# Designing a minibinder for a periplasmic heavy metal sensor

The starting design is a 73-residue minibinder that lays two helices against a mostly helical site on a periplasmic heavy metal sensor from Ignavibacteriota. All structures and binding effects here are computed rather than measured, and may be mistaken.

Target sequence, possibly one domain of the protein: MKKIFLTFLIICLSVTVNEAQKRPRQGNNAKPMQRIEQLEKLKLIEILNLNEETAVRFFSRRHDHQMKMRDLLDRRDQAINDLENDVKNDSQRNDAFFKDQINKMMTLENNISAQRENYIKSLSDLLSPLQISKLLVFESNFRRQVRETLMDRGRGQMNNQ

Starting binder sequence: DAISELEYIKEYAEALKEYVEENKDDVSVKAVKILLNILKTRAKEIVSNDPSPEAEEILEEILDIIEEIEDLL

Structure prediction before any mutation:
Amino acid sequence: MKKIFLTFLIICLSVTVNEAQKRPRQGNNAKPMQRIEQLEKLKLIEILNLNEETAVRFFSRRHDHQMKMRDLLDRRDQAINDLENDVKNDSQRNDAFFKDQINKMMTLENNISAQRENYIKSLSDLLSPLQISKLLVFESNFRRQVRETLMDRGRGQMNNQ
Amino acid sequence: DAISELEYIKEYAEALKEYVEENKDDVSVKAVKILLNILKTRAKEIVSNDPSPEAEEILEEILDIIEEIEDLL
């Protein structure tokens, strides 16, 4: 009875909204990344033996971690680029400036390490230690396998001259 | 927004269909079904939270693609 009522309620709540239709992203340039991402998700579901509820929660936490990590890594990349410029122009800087930059870099590295630790700790209520261990091994092996596939394709194409 | 996310889910489902077609002998049927249910549930949730004729049309397209994948399994 409640399931039938909820189904009717959902149908009756359909609402017309006059918003401009949004375009999909950039045509087919995203397809190779989507295929890699799909392979990754399918393999994780399989090797961790996830049910649907666990998989939804796991992928949500994984996505949140990836977003936070991307931000931290972008900050580190910017900081090292800025430091590279300062090193090239060292006559404009003193030891106190570089000591401060070293401290900022070490703080970024600590934040990156802490984010990785926080992610793994956040999984302990969802995954067993064995499942978390399989995740860590998988991520290392998967990244290596993707890189090797791309390098083999690049080498198989060519050679003239 | 809702339309952009639904279009992403549709593209994701289309790519998953191609992957299943190419790897029929190697795919885990259980893993594919779990992923399909995740996509279906998320798409229905998006439309429920922000309904429109466009959103409902994209949802129907997503559900058709999911059914096609299920038929390959």

On binder helix 1, Tyr12 and Leu16 make backbone hydrogen bonds with target Gln38, and Tyr19 rests on target Leu39 and Leu42. Binder Glu18 and Glu22 form salt bridges with target Lys31 and Arg35, respectively. In the connecting loop, binder Ser28 lies against target Glu46. Binder helix 2 presents Ala31, Val32, Ile34, Leu35 and Ile38 to a surface made of target Leu42, Ile45, Glu52 and Val56, while binder Lys30 hydrogen-bonds to target Asn49.

Each design is made from the best binder so far, called the baseline, and compared with it.

## Helix 2 near target Glu52

According to the prediction, the I34K design binds the target worse than the baseline. Binder Ile34 sits against target Ile45 and Glu52, whereas the lysine version cannot be placed reliably, so its contacts are unknown. A charged group may be a poor substitute for hydrocarbon beside the target's isoleucine. The binder keeps Ile34.

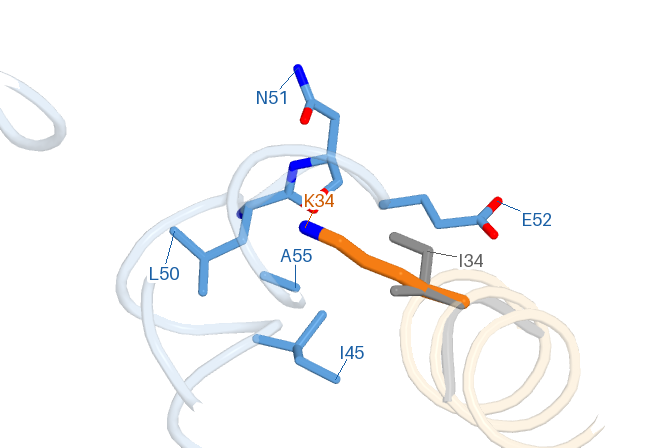
I34K is overlaid on the earlier pose, with the old side chain in gray, the new one in orange and target residues, including Ile45 and Glu52, in blue. Here and below, any dashes link polar atoms that lie close in one sampled model; only those that persist from model to model count as bonds in the text.

As far as binding the target goes, N37Y is predicted to be highly beneficial. Binder Asn37 only grazes target Glu52, while the tyrosine lies against both Glu52 and Val56, probably because its broad ring covers surface that asparagine cannot reach. The pose also shifts: binder Leu35 gains target Lys41, binder Ile38 gains target Ala55 and Phe59, and binder Ser28 stops resting on target Glu46. This design becomes the baseline.

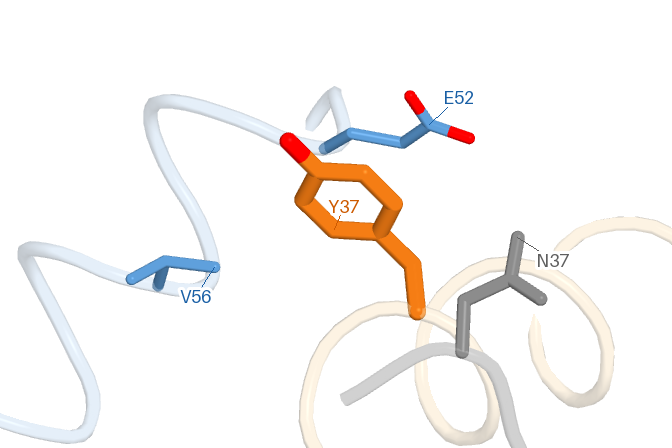
N37Y is shown with target Glu52 and Val56.

## Helix 1 and the adjoining face of helix 2

With E18A, the binder is expected to bind about as tightly as before. In this baseline, binder Glu18 on helix 1 has only a glancing contact with target Arg35, so there seems to be little to lose. The pose shifts, and the alanine finds no lasting partner. The edit is not kept.

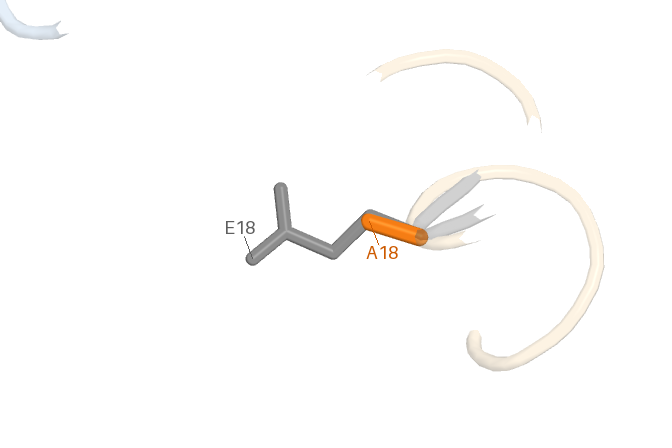
E18A is shown with the old binder overlaid on the new pose and no target residue near enough to draw.

The design combining Y12Q and L39Y is predicted to bind better than the baseline. On binder helix 1, Tyr12 lies against target Gln34 and Gln38, with a backbone hydrogen bond to the latter; the glutamine instead hydrogen-bonds to target Glu37, Gln38 and Lys41. On binder helix 2, Leu39 has no stable target contact, but the tyrosine hydrogen-bonds to target Gln38 and Lys41.

As the pose shifts, binder Glu11 gains a hydrogen bond to target Gln34, and binder Ala15 settles against target Gln34 and Gln38. Binder Lys30 loses its bond to target Asn49, and binder Ala31 leaves target Leu42. Hydrogen-bonding groups plausibly suit this polar patch, though neither edit can be credited alone. Both join N37Y in the baseline.

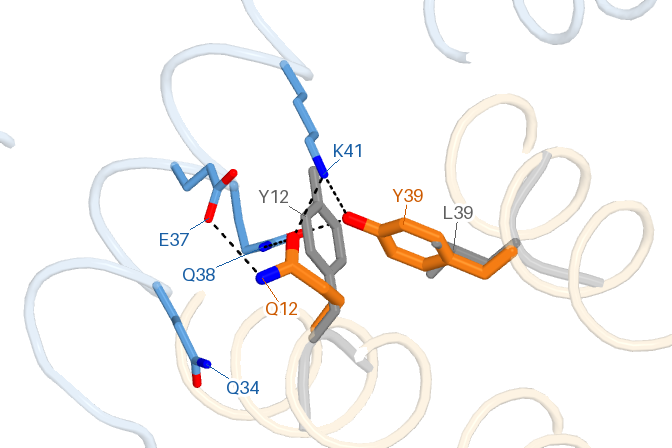
Y12Q and L39Y are shown with target Gln34, Glu37, Gln38 and Lys41, with the old binder overlaid on the new pose.

For target binding, I38M is computed to be detrimental. On binder helix 2, methionine meets target Ala55, Val56 and Phe59, just as isoleucine does. Elsewhere, binder Gln12 loses its bonds to target Gln38 and Lys41, and binder Ala15 loses contact with target Gln38. The longer side chain may alter how both helices sit. Ile38 stays in the baseline.

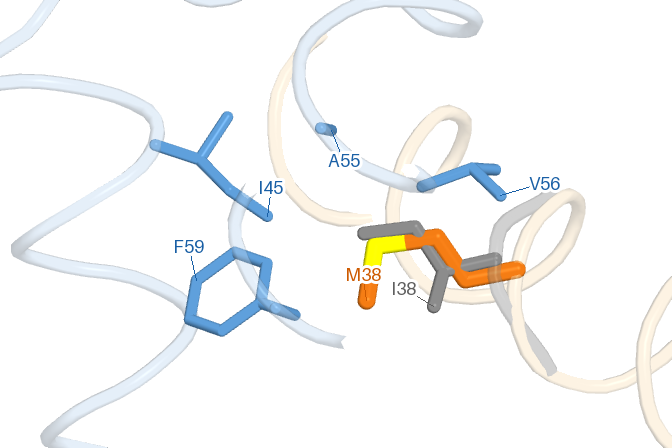
I38M is shown with target Ile45, Ala55, Val56 and Phe59.

## Helix 1 and the connecting loop

With E18Y, binding is expected to be about as tight as in the baseline. Binder Glu18 now forms a salt bridge with target Arg35. Tyrosine exchanges this for contact with target Phe8 and Arg35, and binder Glu22 also loses its bridge to that arginine. The added packing may offset the lost charge pairs, and the edit is not adopted.

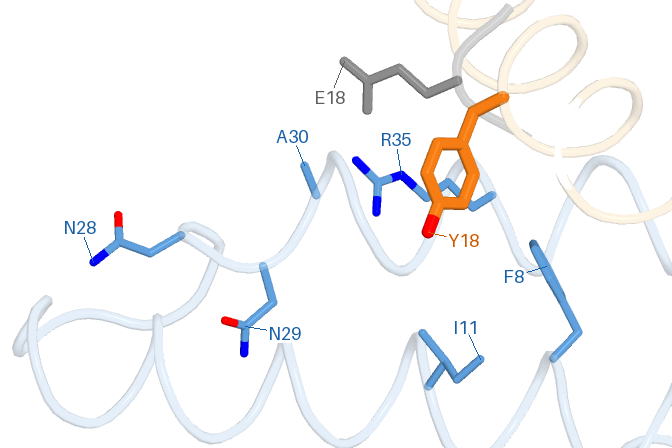
E18Y is shown with nearby target residues, including Phe8, Ile11 and Arg35.

The prediction has the S28P design binding worse than the baseline. In the current pose, Ser28 in the binder's loop both touches target Glu46 and hydrogen-bonds to it. Proline has neither a hydroxyl nor a backbone NH to donate, and only brushes the glutamate, which may explain the decline. Binder Ala15 also loses target Gln38, and binder Tyr39 its bond to target Lys41. Serine is retained.

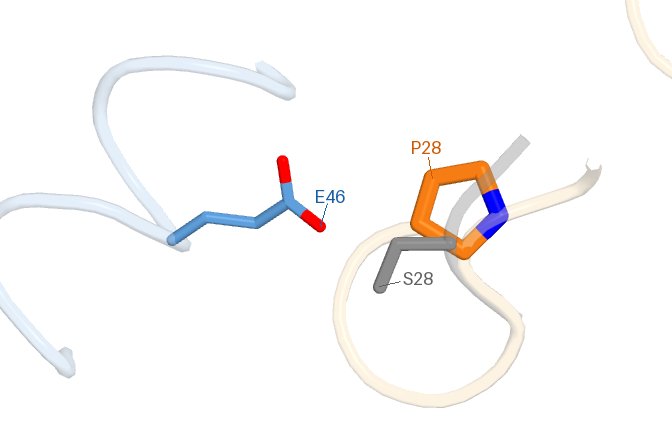
S28P is shown beside target Glu46.

In terms of predicted binding, E18A is neutral on the present baseline. This time the edit removes a salt bridge between binder Glu18 and target Arg35, although the alanine still rests against the arginine. That bridge appears to add little, perhaps because water competes for both charges. The baseline keeps Glu18.

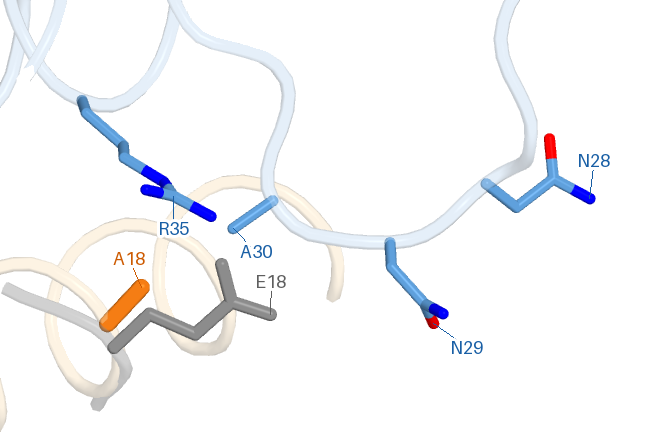
E18A is shown with target Asn28, Asn29, Ala30 and Arg35.

With Y19M, the binder is expected to hold the target about as tightly. Tyr19 on binder helix 1 spans target Leu39 and Leu42, while methionine reaches only Leu39. A flexible nonpolar side chain seems an adequate stand-in for the ring on this hydrophobic surface. The edit is not carried forward.

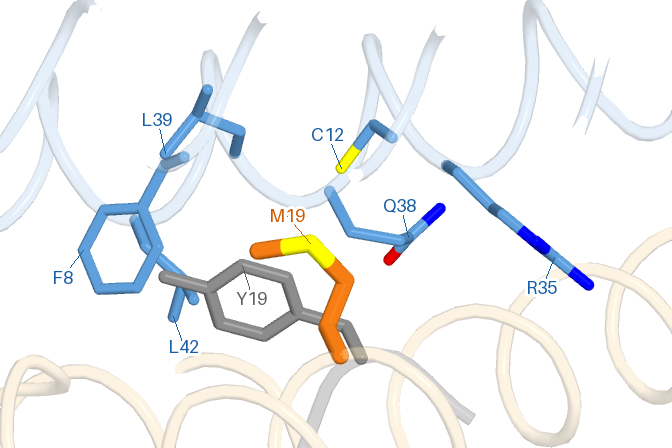
Y19M is shown with surrounding target residues, including Phe8, Leu39 and Leu42.

## Around the target helix from Gln34 to Glu46

According to the prediction, the L35M design binds far worse than the baseline. Leucine and methionine on binder helix 2 both contact target Lys41, Leu42 and Ile45, yet binder Gln12 loses its hydrogen bonds to target Glu37, Gln38 and Lys41. Leucine's branched shape may seat the binder in a way that an unbranched chain cannot, despite their similar hydrophobicity. The binder keeps Leu35.

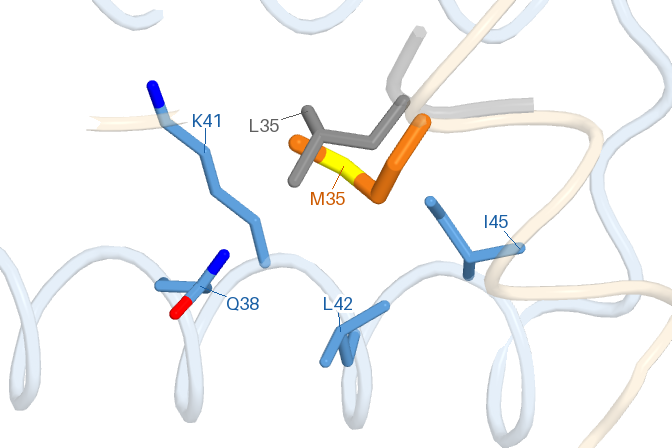
L35M is shown with target Gln38, Lys41, Leu42 and Ile45.

As far as modelled binding goes, E14N is neutral. Neither Glu14 on binder helix 1 nor the asparagine has a persistent target contact, which fits the lack of effect from removing the charge. The baseline is unchanged.

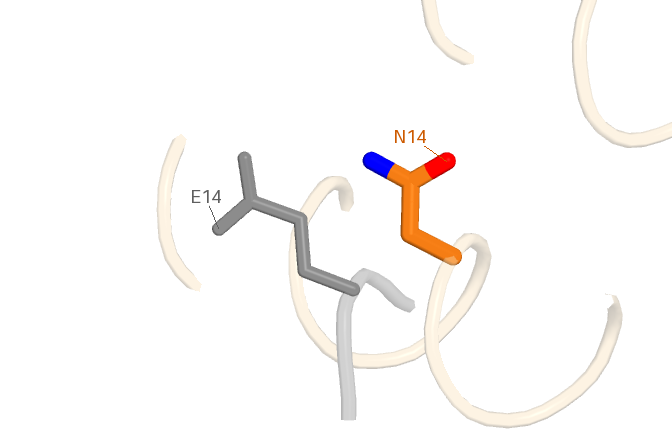
E14N is shown with no target residue close enough to draw.

With Y8R, the expected grip on the target is about the same. Tyr8 on binder helix 1 skims target Glu37 and His63, and arginine skims only Glu37, without forming a salt bridge. Binder Gln12 loses its bonds to target Glu37, Gln38 and Lys41 here too, so their loss alone is unlikely to explain the poorer designs that share it. The edit is set aside.

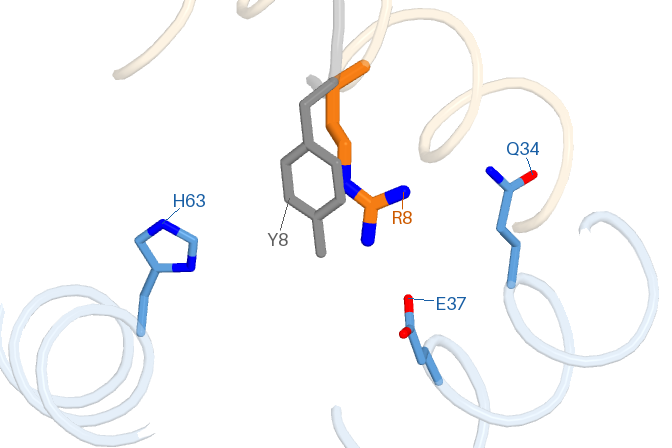
Y8R is shown with target Gln34, Glu37 and His63.

The E14G design is predicted to bind much like the baseline. Glycine, like the binder glutamate it replaces, makes no consistent contact with the target. Asp26 in the binder's loop gains contact with target Ile4, with no evident benefit. Glu14 stays in the binder.

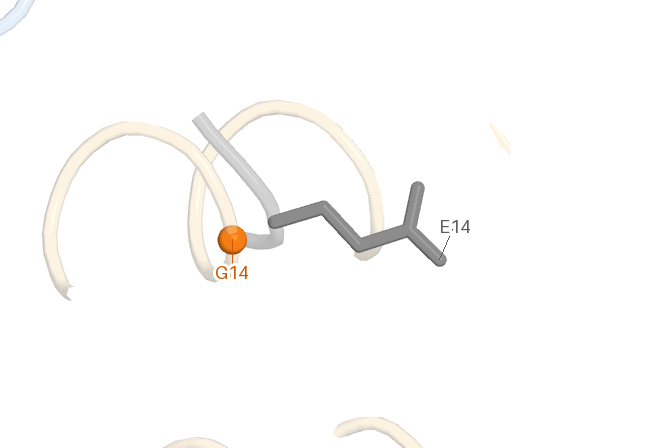
E14G is shown without target residues, as none lies nearby.

For binding the target, S28N is predicted to be detrimental. The hydrogen bond and close contact between binder Ser28 and target Glu46 give way to a marginal touch. Binder Ala31 also loses that glutamate, and binder Tyr39 loses its bond to target Lys41. Asparagine can donate hydrogen bonds, so together with the proline result this suggests that the loop needs serine's small size and particular geometry. Serine remains.

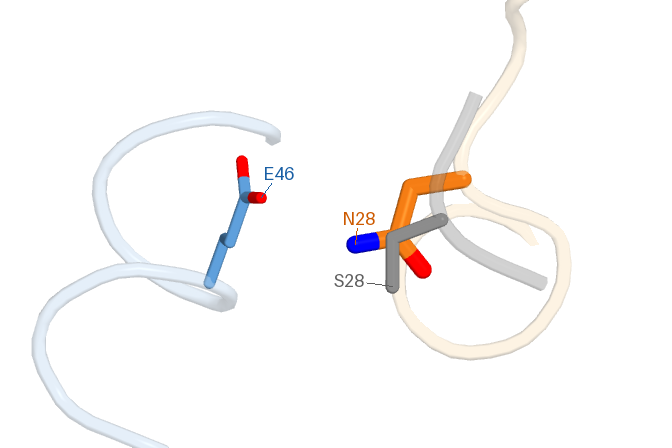
S28N is shown beside target Glu46.

## The hydrophobic surface and its rim

With I38L, the binder is expected to bind less tightly. Leucine keeps the isoleucine's contacts with target Ala55, Val56 and Phe59. Binder Gln12 trades its bonds to target Glu37, Gln38 and Lys41 for a backbone bond with Gln38, while binder Tyr8 gains target Gln34 and binder Lys30 bonds to target Asn49. Moving the side chain's branch farther from the backbone may spoil the fit. The edit is dropped.

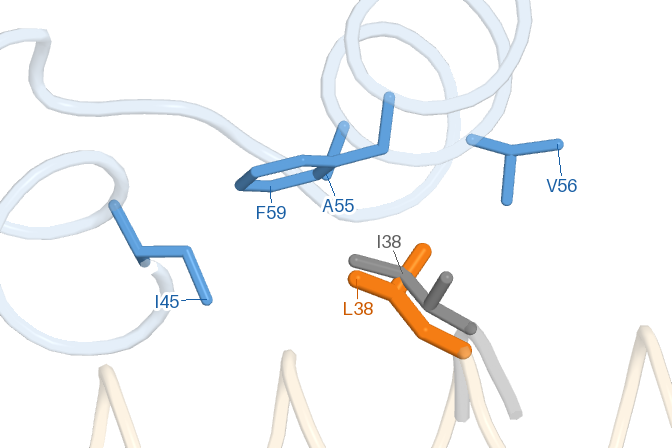
I38L is shown with target Ile45, Ala55, Val56 and Phe59.

By the prediction, the N23K design binds far worse than the baseline. Neither Asn23 on binder helix 1 nor the lysine holds a steady contact with the target, so direct contacts do not explain this. Elsewhere, binder Ala15, Val32 and Leu35 lose target Gln38, Leu42 and Ile45, respectively, while binder Lys30 gains a hydrogen bond to target Asn49. Asparagine is kept.

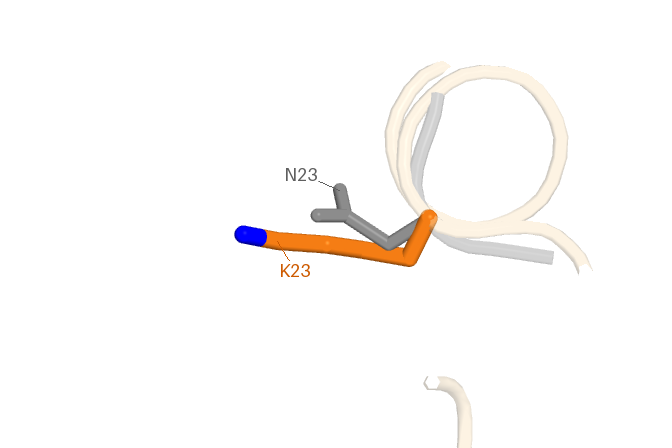
N23K is shown with the old binder overlaid on the new pose and no target residue within drawing range.

Where target binding is concerned, Y19H is computed to be detrimental. Binder Tyr19 covers target Leu39 and Leu42, whereas histidine meets target Phe8 and Leu39. Binder Ala15 and Val32 lose target Gln38 and Leu42, respectively, and binder Tyr39 loses its bond to target Lys41. Since methionine gives up target Leu42 without a penalty, histidine's greater polarity is a likelier cause than that missing contact. Tyrosine stays.

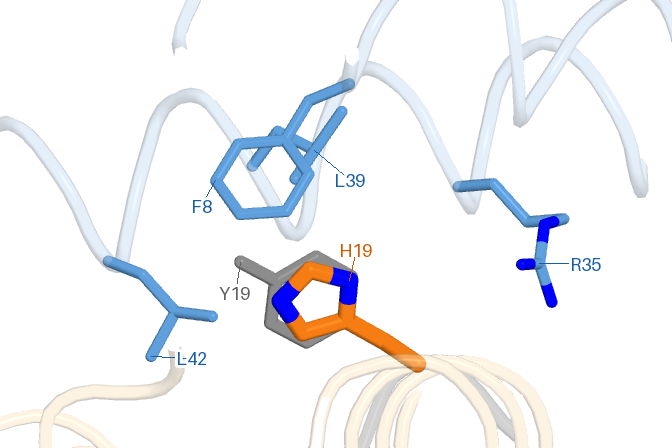
Y19H is shown with target Phe8, Arg35, Leu39 and Leu42.

With I38V, the binder is expected to bind more tightly. Valine touches the same target residues as isoleucine, Ala55, Val56 and Phe59, so the contacts alone do not account for the gain. Given the poorer results with methionine and leucine, this spot probably suits a compact side chain branched at the beta carbon. The edit enters the baseline.

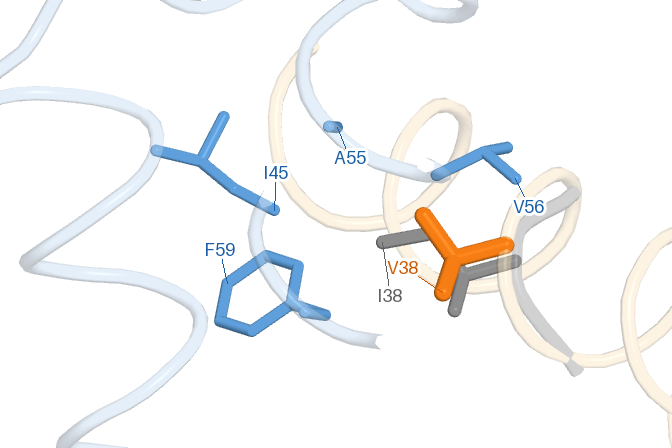
I38V is shown with target Ile45, Ala55, Val56 and Phe59.

## The interface as a whole

The best design carries Y12Q, N37Y, I38V and L39Y. It is predicted to bind far better than the starting design, and its interface is modelled with confidence.

Final binder sequence: DAISELEYIKEQAEALKEYVEENKDDVSVKAVKILLYVYKTRAKEIVSNDPSPEAEEILEEILDIIEEIEDLL

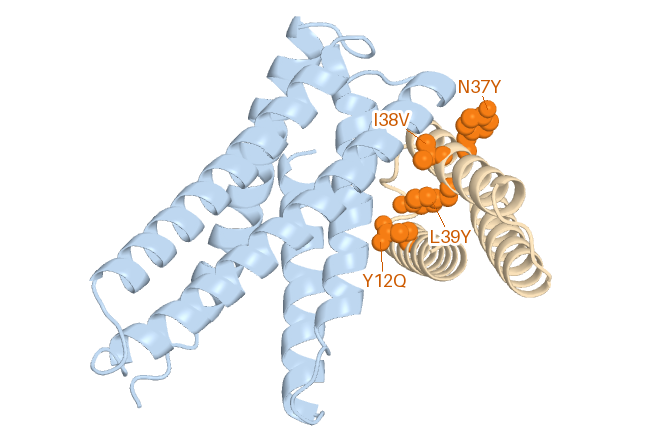
The final complex is shown with the target in pale blue, the binder in pale orange and the side chains that differ from the start as orange spheres.

The predictions favor a closely fitted, largely nonpolar face on binder helix 2. That means isoleucine at 34 beside target Ile45, leucine at 35 against target Lys41, Leu42 and Ile45, tyrosine at 37 over target Glu52 and Val56, and a compact valine at 38 against target Ala55, Val56 and Phe59. Alongside this face, they favor binder Gln12 and Tyr39, introduced as a pair, for hydrogen bonding around target Gln38 and Lys41. Binder position 28 does best with a small serine for target Glu46, and position 19 with tyrosine or methionine over target Leu39. Binder positions 8, 14 and 18 tolerate the replacements tried.

For predicted binding, the things to avoid in the binder are lysine at 23 or 34, histidine at 19, proline or asparagine at 28, methionine at 35, and methionine or leucine at 38. On this target's hydrophobic surface, a side chain appears to need a matching shape as well as nonpolar chemistry.